Substitutions in an antibody against a heme biosynthesis enzyme

The target is an enzyme of heme biosynthesis from Planctomycetaceae: MSRLEKLKQMLQETPQDSFLRYALALELVKAGETTSGLEALDSLIADDPDYVAAYFQKAQVLAEDEQTVLAREACQAGIVAAKRVGDAHAAGEMTAFLETLED

The starting antibody Fv, with VH and VL each numbered sequentially: VH: QVQLVQSGAEVKKPGASVKVSCKAFGYTFTNYDIHWVRQAPGQGLEWVGWISSNSGNTNYAQKFQGRVTMTRDTSISTAYMELSRLRSDDTAVYYCARDKGMNFEFDIWGQGTMVTVSS VL: DIQMTQSPSSVSASVGDRVTIACRASESIRFALNWYQQRPGKAPQLLIYAAALDHSGVPSRFSGSGSGTDFTLTINSLQPEDFATYYCQQVYGSSYTFGGGTKLEIK

Every structure and outcome here is a model's prediction, not an experimental measurement.

What does VH N54V do in CDR-H2?

Result: Predicted binding is essentially unchanged. The asparagine only brushes target E93, A96, F97 and T100, and valine stays just as peripheral, grazing E93 and T100. The starting design remains the best so far.

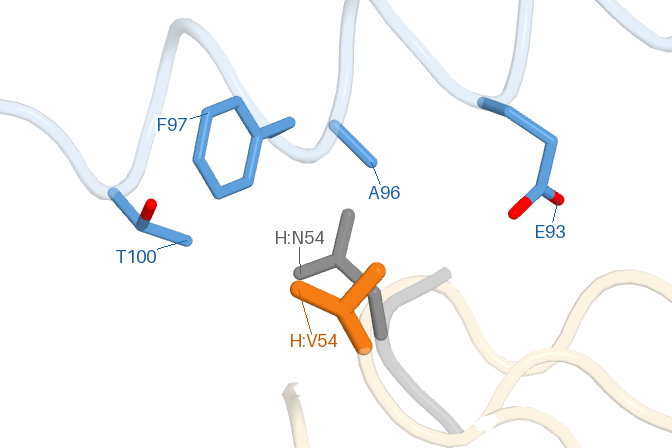
VH N54V is shown with target E93, A96, F97 and T100, with the old side chain gray, the new one orange and target residues blue. Each close-up shows one of several predicted models, with close polar atoms joined by dashes; only those that persist from model to model count as bonds in the text.

How does VL H55E fare in CDR-L2?

Result: The substitution is computed to be neutral and is not kept. Histidine's faint contact with target R3 becomes a salt bridge, and VL F31 picks up target T14. The charge pair may only repay the cost of shedding its water.

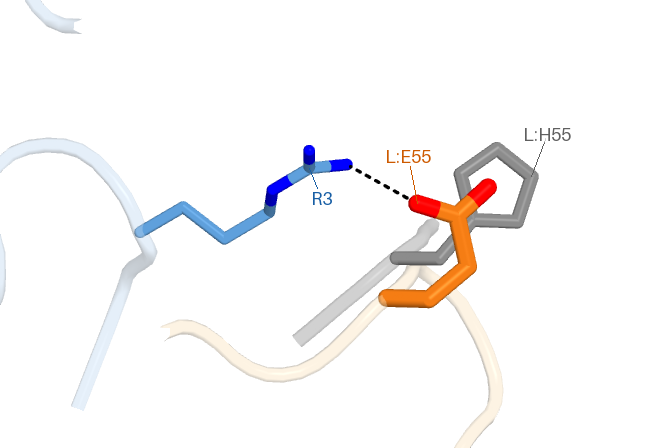
VL H55E is shown beside target R3.

What happens with VH N54L?

Result: Predicted affinity increases, making this the best design so far. Where asparagine skims the target helix, leucine settles against its A96 and F97. Since valine brings no gain here, hydrophobicity alone seems insufficient, and leucine's extra reach probably matters.

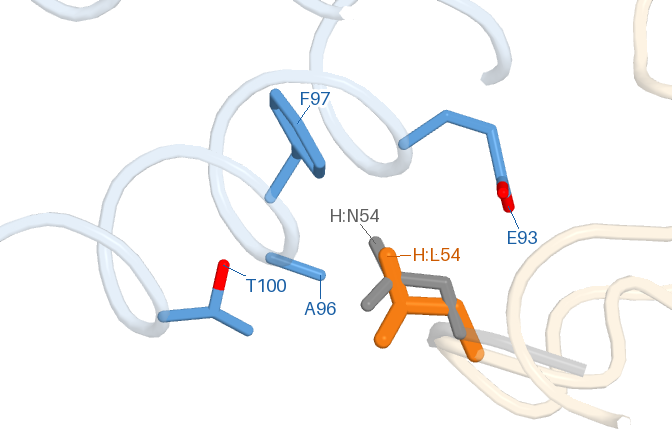
VH N54L is shown with target E93, A96, F97 and T100.

What is the effect of VH G101I in CDR-H3?

Result: This is a predicted gain, and it is carried forward. Glycine hardly reaches target Y22, whereas isoleucine rests against target F56 and makes a backbone hydrogen bond to target Q57. Covering the aromatic ring plausibly outweighs the packing that VH N103 loses with target L26.

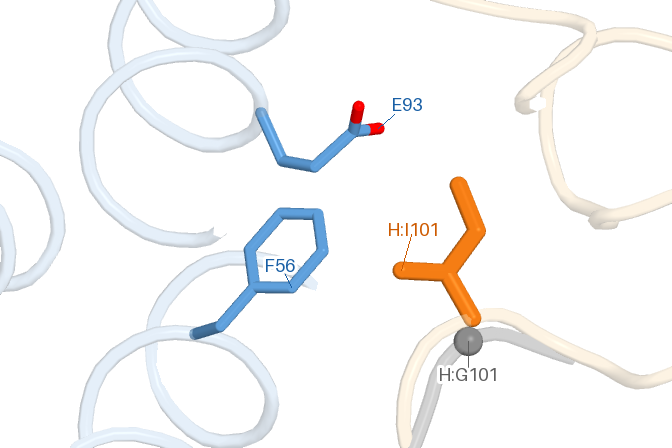
VH G101I is shown with target F56 and E93.

How does VH S52R/K100G, spanning CDR-H2 and CDR-H3, compare?

Result: The pair brings a large predicted loss and is dropped. Arginine lies against target E93 but loses serine's hydrogen bond to it, and glycine gives up lysine's light contact with target E64. VH L54 also leaves target A96, although VH N57 and F104 gain contact with target E93 and Y22, respectively. Crowding in CDR-H2 and a looser CDR-H3 could both contribute, but this trial cannot separate them.

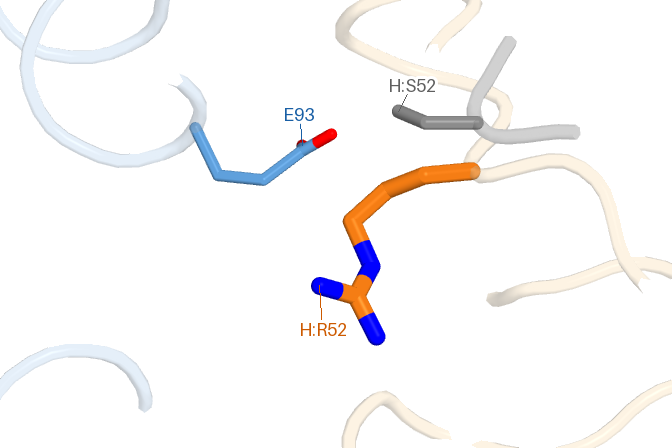
VH S52R is shown beside target E93.

What does VH K100V do?

Result: Predicted binding is reduced, so lysine stays. Valine has no lasting contact with the target, while lysine just reaches target E64, its salt bridge partner in the starting design. So faint a contact explains little, but the positive charge may still attract the glutamate, or the branched valine may suit the loop poorly.

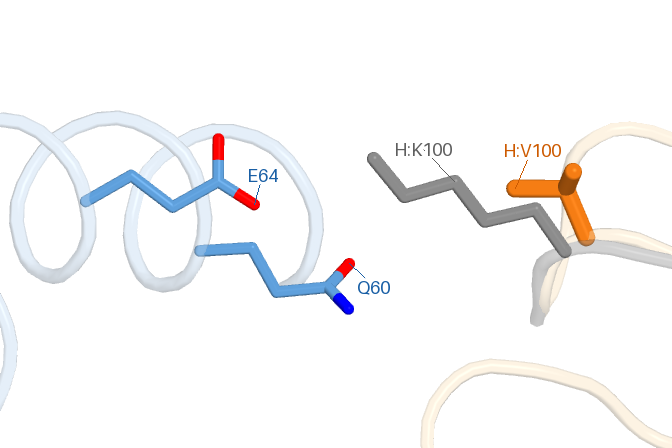
VH K100V is shown with target Q60 and E64.

What about VH S55T in CDR-H2?

Result: The substitution is computed to be unfavorable, and serine is retained. Both side chains hydrogen bond to target E93, and threonine adds packing against it, so the contacts do not account for the loss. The extra methyl group may fit awkwardly beside the glutamate.

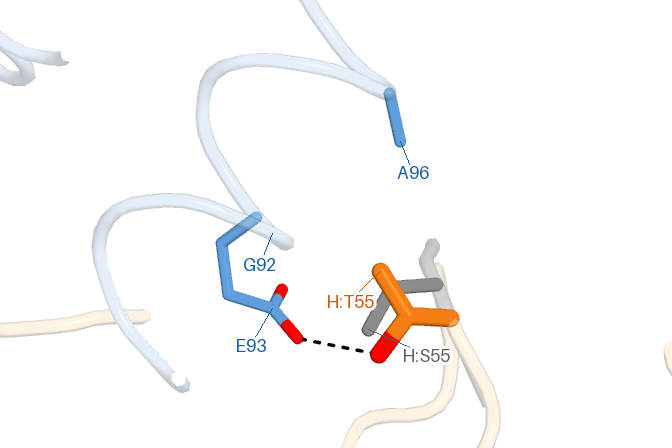
VH S55T is shown with target G92, E93 and A96.

How does VH N103Q fare in CDR-H3?

Result: It is expected to enhance affinity and joins the best design so far. Asparagine is only loosely in touch with target L26, K30 and Q57. Glutamine leans on L26 and hydrogen bonds to Q57, while neighboring VH M102 gains contact with target E93. One more methylene apparently brings the same amide within reach of a partner.

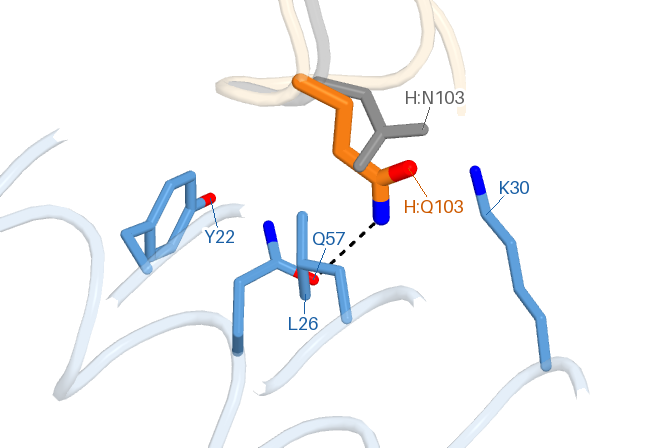
VH N103Q is shown with target Y22, L26, K30 and Q57.

What happens with VH S52H/I101W?

Result: Predicted affinity decreases, and neither substitution is kept. Tryptophan preserves isoleucine's contacts with target F56 and Q57 and extends to target E93 and M94. Histidine, however, replaces serine's hydrogen bond to E93 with simple packing. VH S55 also loses its hydrogen bond to that glutamate, and VH M102 its packing there. As with arginine, bulk at VH 52 may disturb this polar cluster, though the tryptophan could also be responsible.

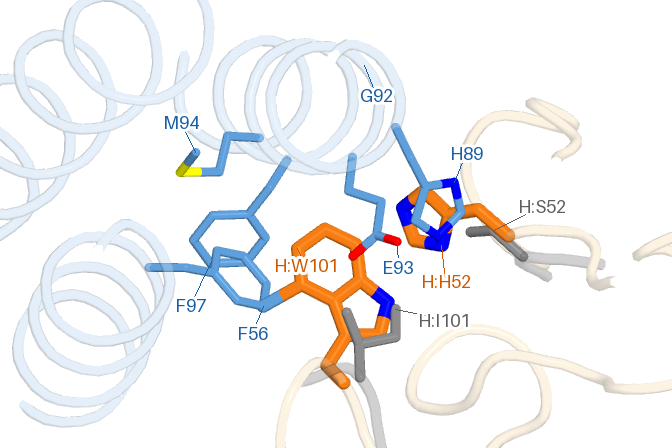
VH S52H/I101W is shown with target F56, H89, G92, E93, M94 and F97.

What does VL G93S do in CDR-L3?

Result: Predicted affinity stays about level. Neither residue makes a persistent contact with the target, so the new hydroxyl seems to have nothing to offer the interface. Glycine remains.

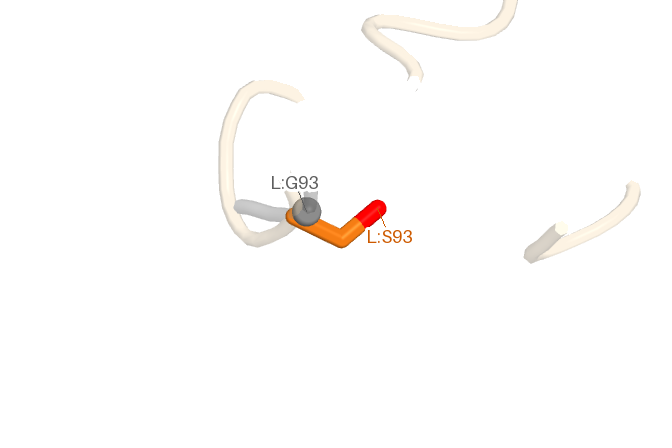
VL G93S is shown with no target residue close enough to draw.

What is the effect of VL R30S in CDR-L1?

Result: Predicted binding is improved, and serine is carried forward. Arginine's salt bridge with target D17 gives way to a hydrogen bond with the same residue. That exchange is no obvious advantage in itself, but a long, charged side chain may cost more to immobilize and desolvate than its salt bridge returns.

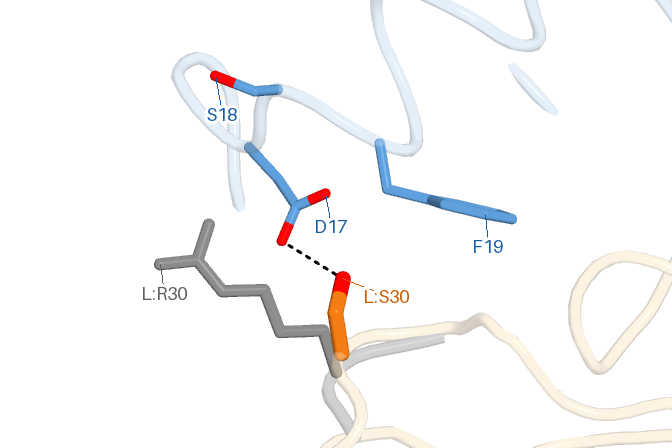
VL R30S is shown with target D17, S18 and F19.

How does VH S53G/D99T, in CDR-H2 and CDR-H3, compare?

Result: The pair is computed to be favorable and gives the best design so far. Neither position holds a contact with the target, before or after. Nearby, though, VH I101 now meets target E93, and VH F104 meets target F19 and A23. This suggests an indirect effect on how the loops sit, which cannot be assigned to either substitution alone.

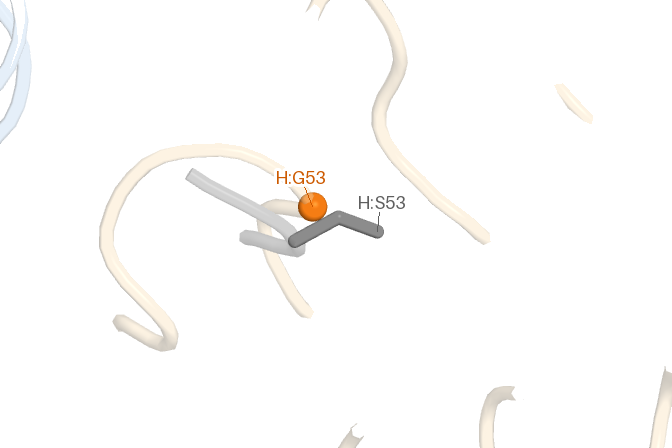
VH S53G is shown with no target residue near enough to include.

What about VL A32V in CDR-L1?

Result: There is no clear predicted gain or loss, so alanine stays. Both residues sit against target F19. Elsewhere, VL A52 gains contact with target K6 and VH E105 escapes the like charge of target E27, but VH F104 loses target A23. These shifts may roughly cancel.

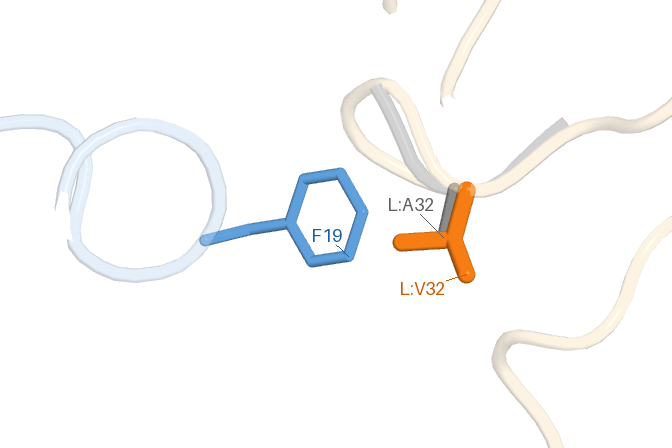
VL A32V is shown beside target F19.

What happens with VL S30I?

Result: Predicted binding is much the same, and serine is kept. Isoleucine trades the hydrogen bond to target D17 for packing against target F19. Meanwhile VH L54 gains target F56, and VH I101 loses target E93. With polar and hydrophobic residues doing about equally well, the earlier gain here probably owes more to removing arginine than to serine's hydrogen bond.

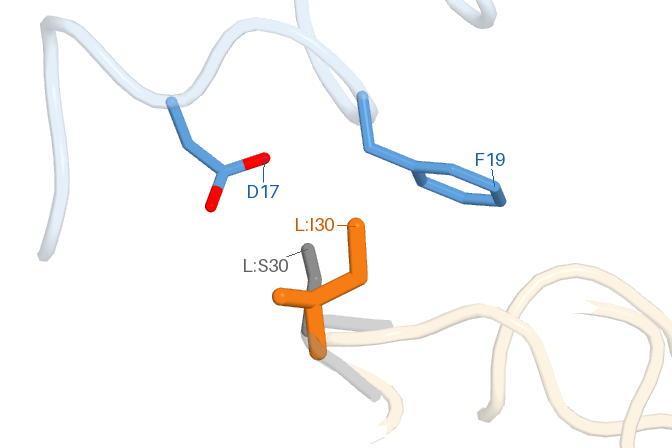
VL S30I is shown with target D17 and F19.

What does VH M102F do in CDR-H3?

Result: It is computed to be neutral, and methionine stays. Phenylalanine keeps the backbone hydrogen bond to target Y22 and occupies the same pocket of target A53, F56, A90, E93 and M94, while VH Q103 loses its packing against target Q57. The pocket appears to accept either large hydrophobic side chain.

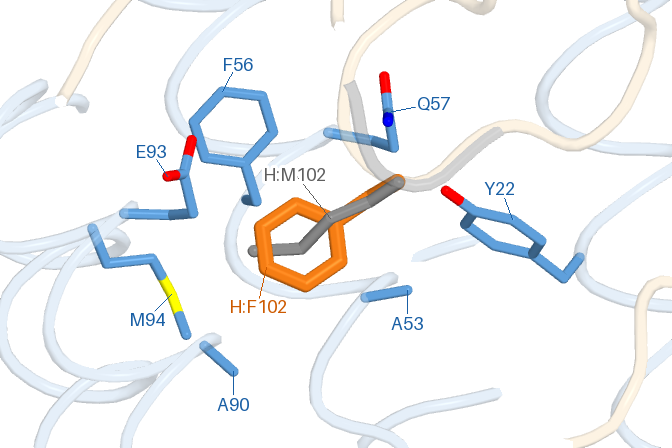
VH M102F is shown with target Y22, A53, F56, Q57, A90, E93 and M94.

The best design overall carries VH S53G/N54L/D99T/G101I/N103Q and VL R30S, a large predicted gain over the start.

Its sequence is: VH: QVQLVQSGAEVKKPGASVKVSCKAFGYTFTNYDIHWVRQAPGQGLEWVGWISGLSGNTNYAQKFQGRVTMTRDTSISTAYMELSRLRSDDTAVYYCARTKIMQFEFDIWGQGTMVTVSS VL: DIQMTQSPSSVSASVGDRVTIACRASESISFALNWYQQRPGKAPQLLIYAAALDHSGVPSRFSGSGSGTDFTLTINSLQPEDFATYYCQQVYGSSYTFGGGTKLEIK

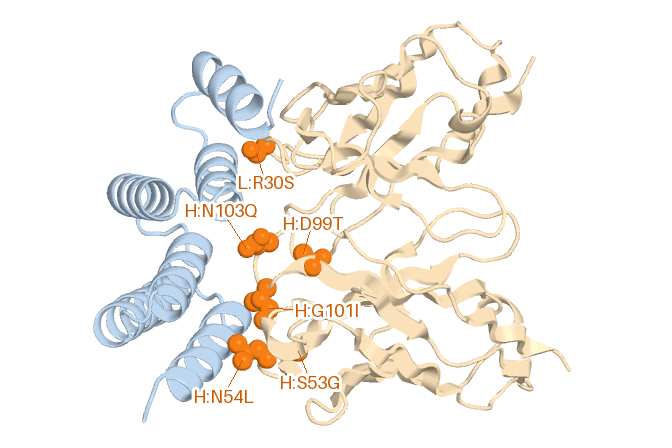
The final complex is shown with the target pale blue, the binder pale orange and the side chains that differ from the start as orange spheres.

For this mostly helical site, the predictions favor a hydrophobic CDR-H3 held in place by hydrogen bonds. That means isoleucine at VH 101 against target F56, methionine or phenylalanine at VH 102 in the adjoining pocket, and glutamine at VH 103 to reach target L26 and Q57. In CDR-H2, they favor leucine at VH 54 against target A96 and F97, flanked by small serines at VH 52 and 55 that hydrogen bond to target E93. VH G53 and T99 are favored as a pair, and serine or isoleucine suits VL 30.

Other parts of the modelled interface are never varied, so their preferences are untested. VH F104 and VL F31 bring aromatic rings to target F19, VH E105 pairs with target K30, and VL Y49, L53 and D54 gather around target R3.

The predictions argue against threonine at VH 55, valine in place of VH K100 and arginine at VL 30. Bulky residues at VH 52 also look risky, although they appear only in paired substitutions. An added salt bridge is no guarantee of higher predicted affinity here, and the most readily explained gains come from side chains long enough to turn a glancing contact into close packing.